The target is a DUF433 domain-containing protein from a Chloroflexota bacterium.

Target sequence: MESPTAHPHIYTSPEMHNGRPTIRGTGIQVQTIVGCVRVGYSIEEILEGYPLTRAQVYDALSYYYDHKEEVDKYIQANEEALWRAEHRVST

Starting minibinder: GSERGREIARRLRRALEEARREPSKENFRELREALREAIRHAREVGDEAYREIMRLLEEIAAEFYGWEFDFLVSRLRRLLEREAAAR

This is the structural model for those sequences.
Amino acid sequence: MESPTAHPHIYTSPEMHNGRPTIRGTGIQVQTIVGCVRVGYSIEEILEGYPLTRAQVYDALSYYYDHKEEVDKYIQANEEALWRAEHRVST
Amino acid sequence: GSERGREIARRLRRALEEARREPSKENFRELREALREAIRHAREVGDEAYREIMRLLEEIAAEFYGWEFDFLVSRLRRLLEREAAAR
Repeated sequence: MESPTAHPHIYTSPEMHNGRPTIRGTGIQVQTIVGCVRVGYSIEEILEGYPLTRAQVYDALSYYYDHKEEVDKYIQANEEALWRAEHRVST
Repeated sequence: GSERGREIARRLRRALEEARREPSKENFRELREALREAIRHAREVGDEAYREIMRLLEEIAAEFYGWEFDFLVSRLRRLLEREAAAR
């Protein structure tokens, strides 16, 4: 029997967030889940903030570790944008 | 309590106004802390403060970028809606 996709809840498309991996049917990106975990939010807190299942959250994290280089590039790009926004009017 | 809800709404409103006037690291941090406080006390938000806070969340979502603002706004909105529905 052939194996299904390794990350059934994760979807990528040029039409969706410029190709950034996204939880299917939600608009919530994998990198967002990774950001929450990095800051220290629990899985329960993530589920409180977004209408997701545990399976979707864990699939996003699993996708991250299988595609770490790809997702880290997106995280880096977003961090640079947030950094500029946080400092842009300090001048 | 409605008194606690009003205090939460006032802190959130002041933090939003300060971040609008001077979008700095410190003011963004205060806005996030005001959101976190509202999350911690969501059950104490009465009907009057609920409407004001929901309006403020719309403004924050429209004007401030970043995954953590998005997450905090989404989380607070969902908690308040849950509390309102339980009533």

All structures and effects on binding described here are computed, and none has been measured.

The first candidate changes P to Y at position 23, in a binder loop, and scores about level with the starting design. The proline rests against the target's V89, whereas the tyrosine meets its E86 and H87. Elsewhere, binder R78 loses touch with target G49 and Y50. The exchange seems to bring no net benefit, and the starting design remains the incumbent.

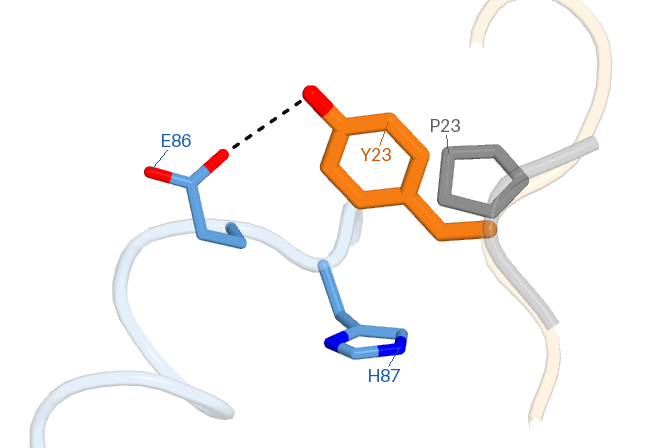
P to Y at position 23 near target E86 and H87, with the old binder laid onto the new pose, the old side chain gray, the new one orange and target residues blue. Only one of the repeated predictions is pictured each time, with dashes for its possible hydrogen bonds; some don't hold up in repeat predictions, and the text doesn't count them.

Changing K to A at position 25, in the binder's second helix, is a predicted gain. The lysine lies against target W83, while the alanine sits against E86, and binder R78 slips off target Y50. A small, helix-friendly side chain may fit here more easily than a long, flexible one. This candidate becomes the incumbent.

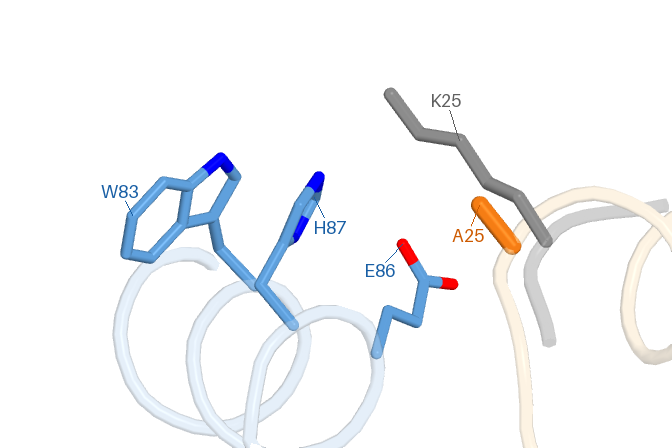
K to A at position 25, with target W83, E86 and H87.

Next come Y to G at position 65, in a loop, and W to D at position 67, in the fourth helix. The candidate is far less likely to bind, by the model, and is dropped. Binder Y65 has no stable contact, but W67 covers target T32, G35, C36 and V39. The mutant cannot be placed reliably. A short acid is a poor match for that largely nonpolar patch, though the glycine could also loosen the binder.

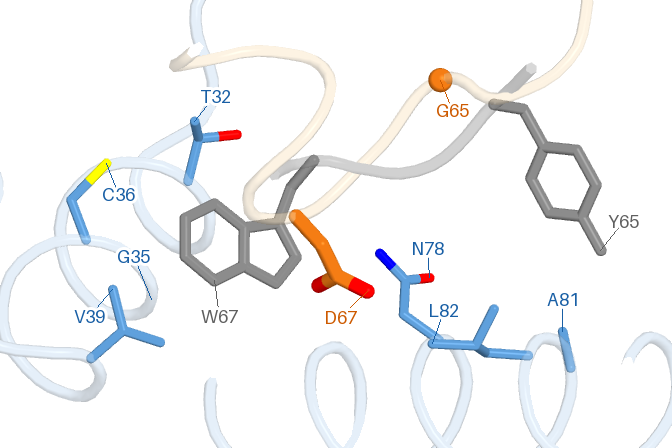
W to D at position 67 and Y to G at position 65, with target residues including T32, G35, C36 and V39.

D to F at position 70, also in the fourth helix, scores far below the incumbent. The aspartate hydrogen-bonds to target Y50, and with phenylalanine the model finds no convincing arrangement of the complex. The ring cannot make that bond, and its bulk may crowd the tyrosine.

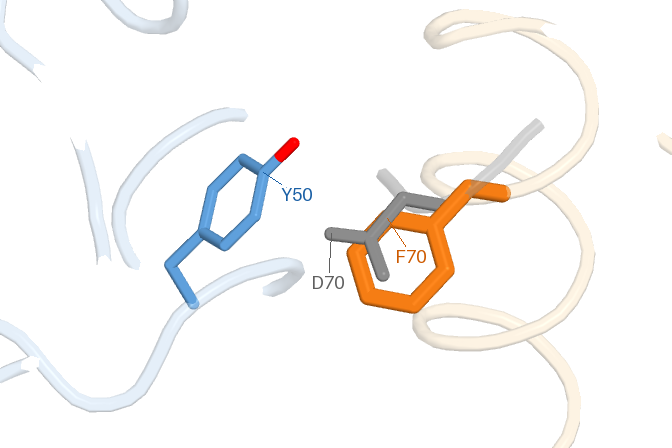
D to F at position 70, beside target Y50.

Pairing L to Y at position 72 with R to I at position 78, along the same helix, gives a large predicted loss. Binder L72 only grazes target Y41, while R78 hydrogen-bonds to the backbone of target E48 and lies along G49 and P51. The mutant's placement is uncertain. Isoleucine has neither arginine's reach nor its hydrogen-bond donors, but the larger ring at 72 may share the blame.

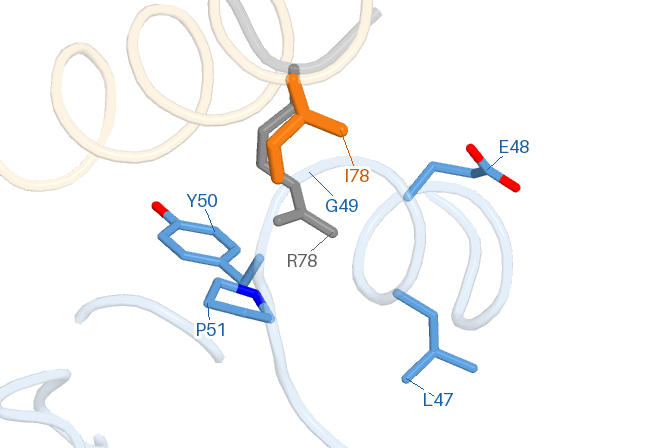
R to I at position 78, with the target stretch from L47 to P51.

I to V at position 8, in the first helix, and F to N at position 28, in the second, are together predicted to be helpful. Neither residue at 8 keeps a contact with the target. At 28, the phenylalanine leans on target L82 and E86; the asparagine gives up L82 but stays against E86 and hydrogen-bonds to it. An amide plausibly suits that acidic neighbor better, although an effect of the valine within the binder cannot be excluded. Both mutations are carried forward.

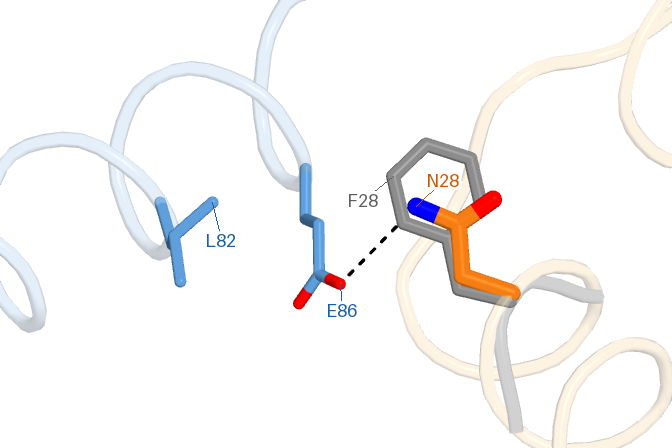
F to N at position 28, with target L82 and E86.

With S to H at position 74 and L to R at position 79, both in the fourth helix, the candidate scores below the new incumbent. Histidine keeps the serine's contact with target Y50 but loses its hydrogen bond to the G49 backbone. Arginine replaces the leucine's packing against target E48 with a salt bridge. Whatever that bridge offers, it does not rescue the pair.

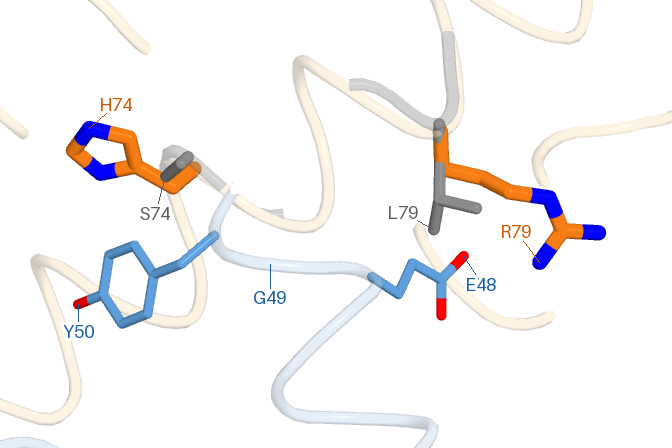
S to H at position 74 and L to R at position 79, with target E48, G49 and Y50.

W to Y at position 67, on its own, is predicted to be very harmful. The tryptophan spans target T32, G35, C36, V39 and Y41, while the tyrosine reaches only T32 and G35. Being aromatic is apparently not enough: this patch seems to need the breadth of the fused indole rings.

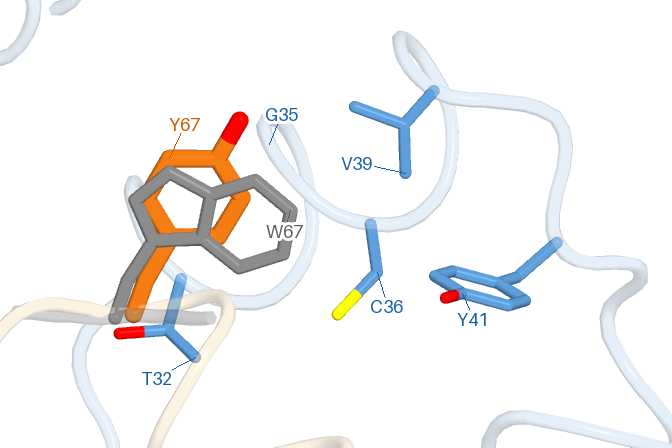
W to Y at position 67, with target T32, G35, C36, V39 and Y41.

A to D at position 49, in the third helix, combined with W to D at position 67, scores far below the incumbent. Binder A49 has no lasting contact with the target, whereas removing W67 takes away the ring covering the target patch around C36 and V39. No dependable pose emerges. The tryptophan is the likelier cause, given its sensitivity even to tyrosine, but the acid at 49 is not tested separately.

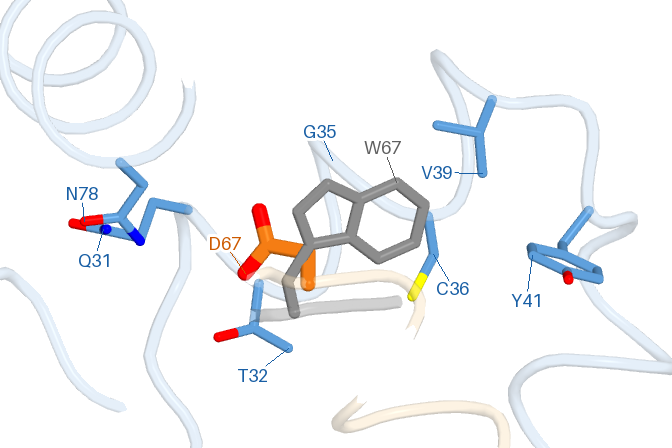
W to D at position 67, with target residues including T32, G35, C36, V39 and Y41.

D to T at position 70 makes the design less likely to bind, by the model. The aspartate's hydrogen bond to target Y50 gives way to a glancing touch, and the backbone of binder F71 also loses its hydrogen bond to Y50. Threonine is polar, but its branched side chain probably cannot reproduce the carboxylate's geometry.

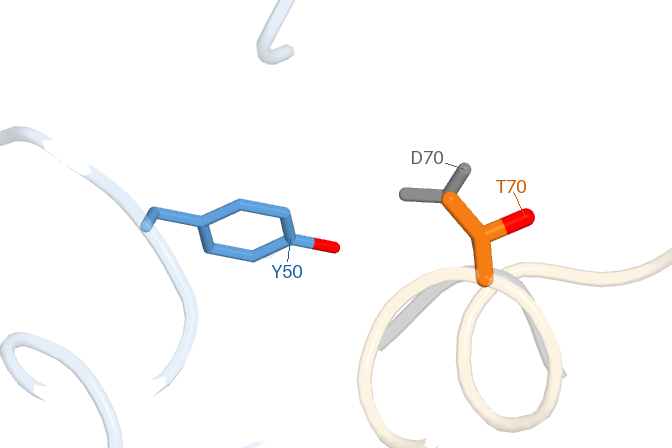
D to T at position 70, beside target Y50.

Trimming L to A at position 72 is a predicted loss. The leucine merely brushes target Y41, and the alanine has no steady contact, but the effects spread. Binder W67 comes off target T32, binder E68 loses its hydrogen bond to target Y41, and binder F71 parts from target E45. The leucine may help hold its neighbors in position, a role its own light contact would not suggest.

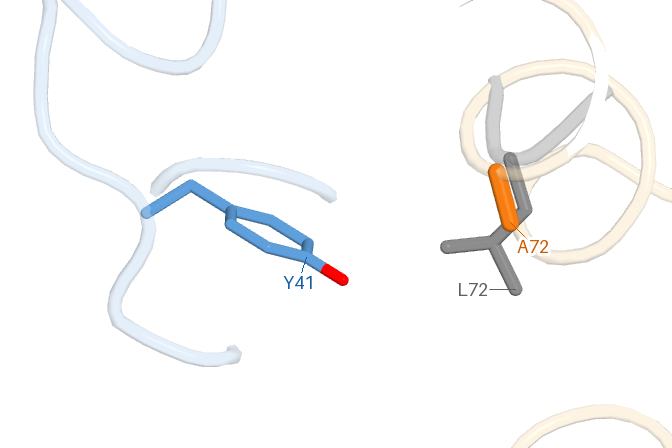
L to A at position 72, beside target Y41.

The candidate with N to D at position 28 and L to F at position 79 is much less likely to bind, by the model. Binder N28 hydrogen-bonds to target E86 and binder L79 rests on target E48, yet neither replacement holds a contact. Aspartate swaps a hydrogen-bond donor for a negative charge that E86 would be expected to repel, and phenylalanine may be awkwardly large at 79. Either or both could be responsible.

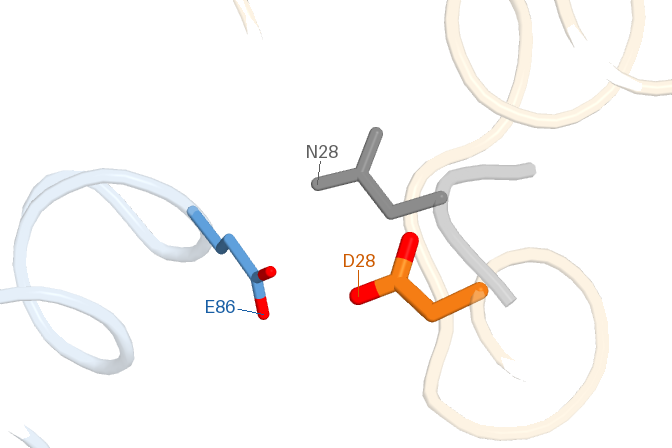
N to D at position 28, with target E86.

L to V at position 79 scores above the incumbent and takes its place. Valine sits against target E48 just as leucine does, and binder E68 gains a packing contact with target Y41. The shorter side chain may let the fourth helix settle more comfortably, though the contact at 79 does not itself explain the gain.

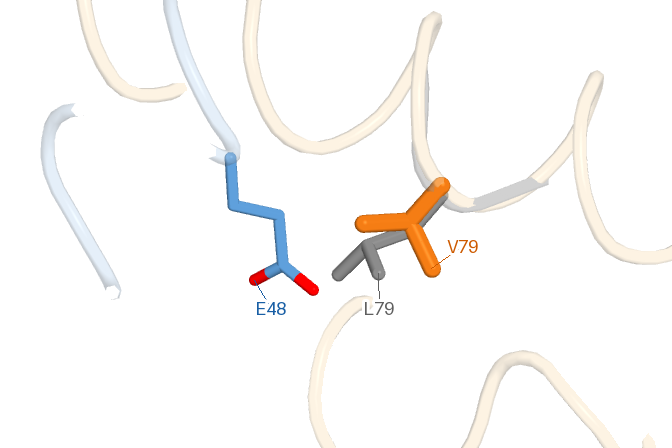
L to V at position 79, beside target E48.

S to E at position 24, in a loop, together with R to K at position 78, is predicted to be very harmful. In the incumbent, S24 skims target E86, while R78 bonds to the backbone of target E48 and stretches over G49, Y50 and P51. The model cannot settle on a pose for the mutant. Glutamate may be repelled by E86, and lysine, although still positive, lacks arginine's flat, hydrogen-bonding guanidinium group.

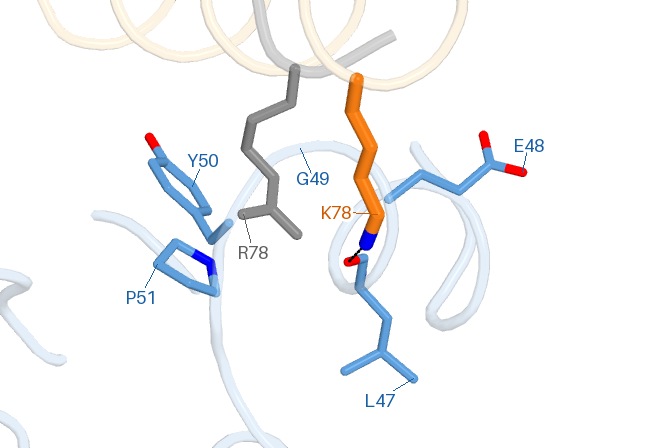
R to K at position 78, with target L47 through P51.

A predicted loss follows from S to A at position 74. Alanine still touches target Y50, but the serine's hydrogen bond to the backbone of target G49 is gone. Since the mutation removes only a hydroxyl, it is fairly direct evidence that this bond matters in the model.

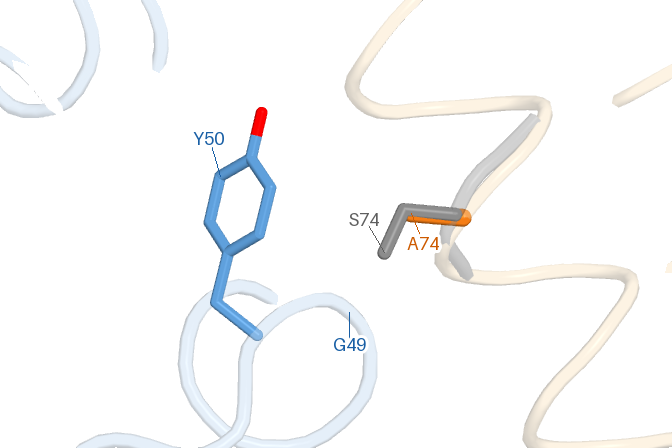
S to A at position 74, with target G49 and Y50.

R to L at position 75 and R to Y at position 82, both in the fourth helix, together score far below the incumbent. Binder R75 forms salt bridges with target E45 and E48, and binder R82 also pairs with E48. The leucine retains only packing against E48 and G49, and the tyrosine has no stable partner. Binder A25 and N28 also lose their packing against target E86, as does binder F71 against target G49. Removing positive charge opposite this acidic stretch probably unsettles the wider interface, though the share of each arginine is unknown.

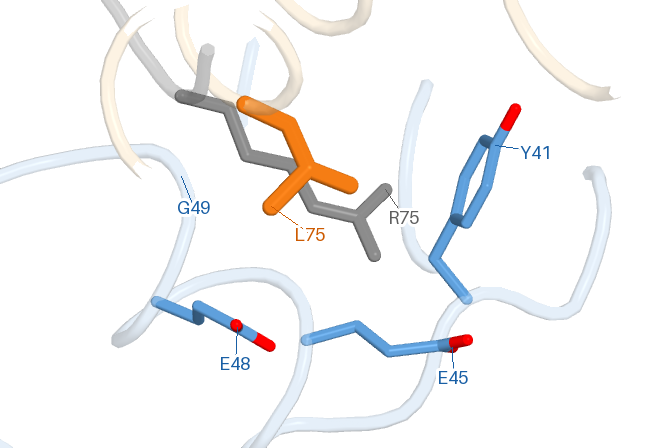
R to L at position 75, with target Y41, E45, E48 and G49.

The loop mutations E to R at position 22 and P to Y at position 23 make the design more likely to bind, by the model, and both are kept. Position 22 has no steady target contact before or after. Nor does P23 in this incumbent, whereas the tyrosine lies against target A85 and E86. That added surface may help, but the same tyrosine made no clear difference in the starting design, so the charge reversal at 22 or the intervening mutations may matter too.

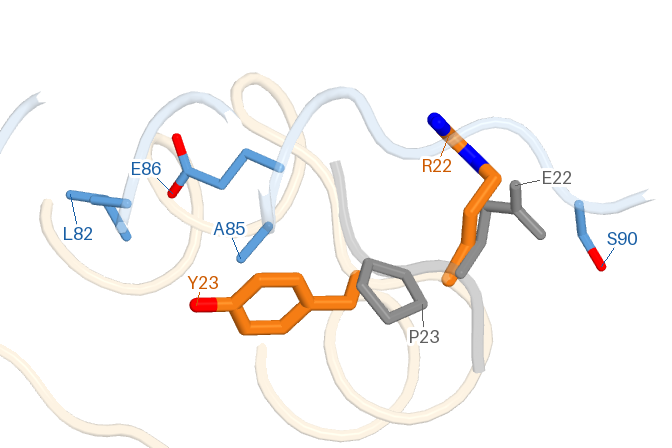
P to Y at position 23 and E to R at position 22, with target L82, A85, E86 and S90.

Combining S to F at position 24 with L to R at position 72 brings a large predicted loss. Binder S24 lightly touches target E86, and binder L72 now sits against target Y41. The mutant has no trustworthy pose. Phenylalanine might crowd the loop, while arginine puts a charge where leucine seems to give nonpolar support.

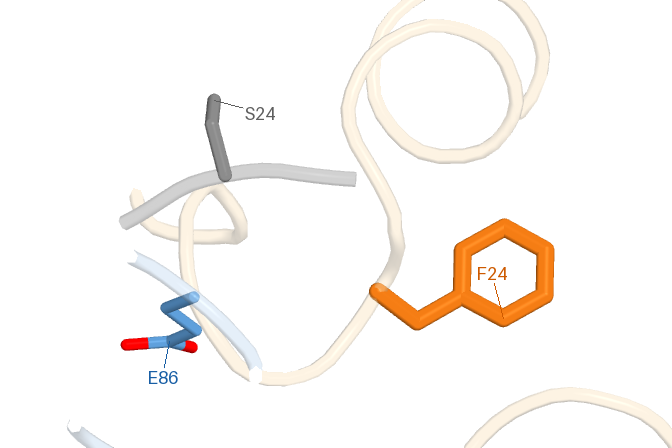
S to F at position 24 near target E86, with the variant laid onto the earlier design's pose.

R to N at position 75 with R to K at position 78 scores far below the incumbent. Binder R75 bridges to target E45 and E48, and R78 bonds to the E48 backbone while lying against target G49 and P51. With both replaced, the binder's position on the target is unresolved. Asparagine is short and neutral, and lysine may be an incomplete substitute for arginine, but their effects cannot be separated.

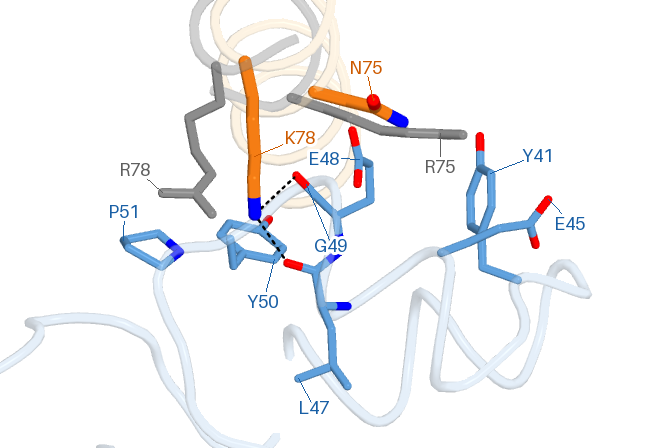
R to K at position 78 and R to N at position 75, with target residues including E45, E48, G49 and P51.

The best design is therefore the incumbent carrying V8, R22, Y23, A25, N28 and V79. It scores far above the starting design, and its interface is predicted with confidence.

Final sequence: GSERGREVARRLRRALEEARRRYSAENNRELREALREAIRHAREVGDEAYREIMRLLEEIAAEFYGWEFDFLVSRLRRVLEREAAAR

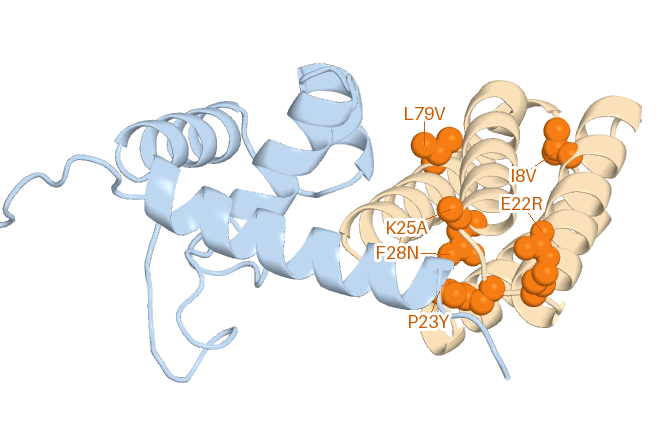
The whole final complex, with the target pale blue, the binder pale orange and the side chains that differ from the start as orange spheres.

Against this target, the predictions favor an interface carried by the binder's fourth helix. Position 67 wants tryptophan to cover target T32, G35, C36 and V39, and even tyrosine falls far short. Binder F71, never mutated here, lies among target C36, Y41, E45, I46, G49 and Y50, while binder E68 and L72 meet target Y41. Leucine is preferred to alanine at 72. Around target G49 and Y50, the model favors small hydrogen-bonding side chains, aspartate at 70 and serine at 74.

Opposite the target's acidic E45 and E48, the predictions favor keeping arginines at 75, 78 and 82, although each was changed only alongside another mutation. A compact valine suits position 79. At the separate patch around target E86, the favored combination is tyrosine at 23, alanine at 25 and a neutral hydrogen-bond donor, asparagine, at 28, with only the alanine shown to help on its own. The changes to avoid, by the model, are shrinking the side chains at 67 or 72, giving up the hydrogen bonds at 70 or 74 and, more tentatively, replacing the interface arginines or placing an acid next to the target's E86.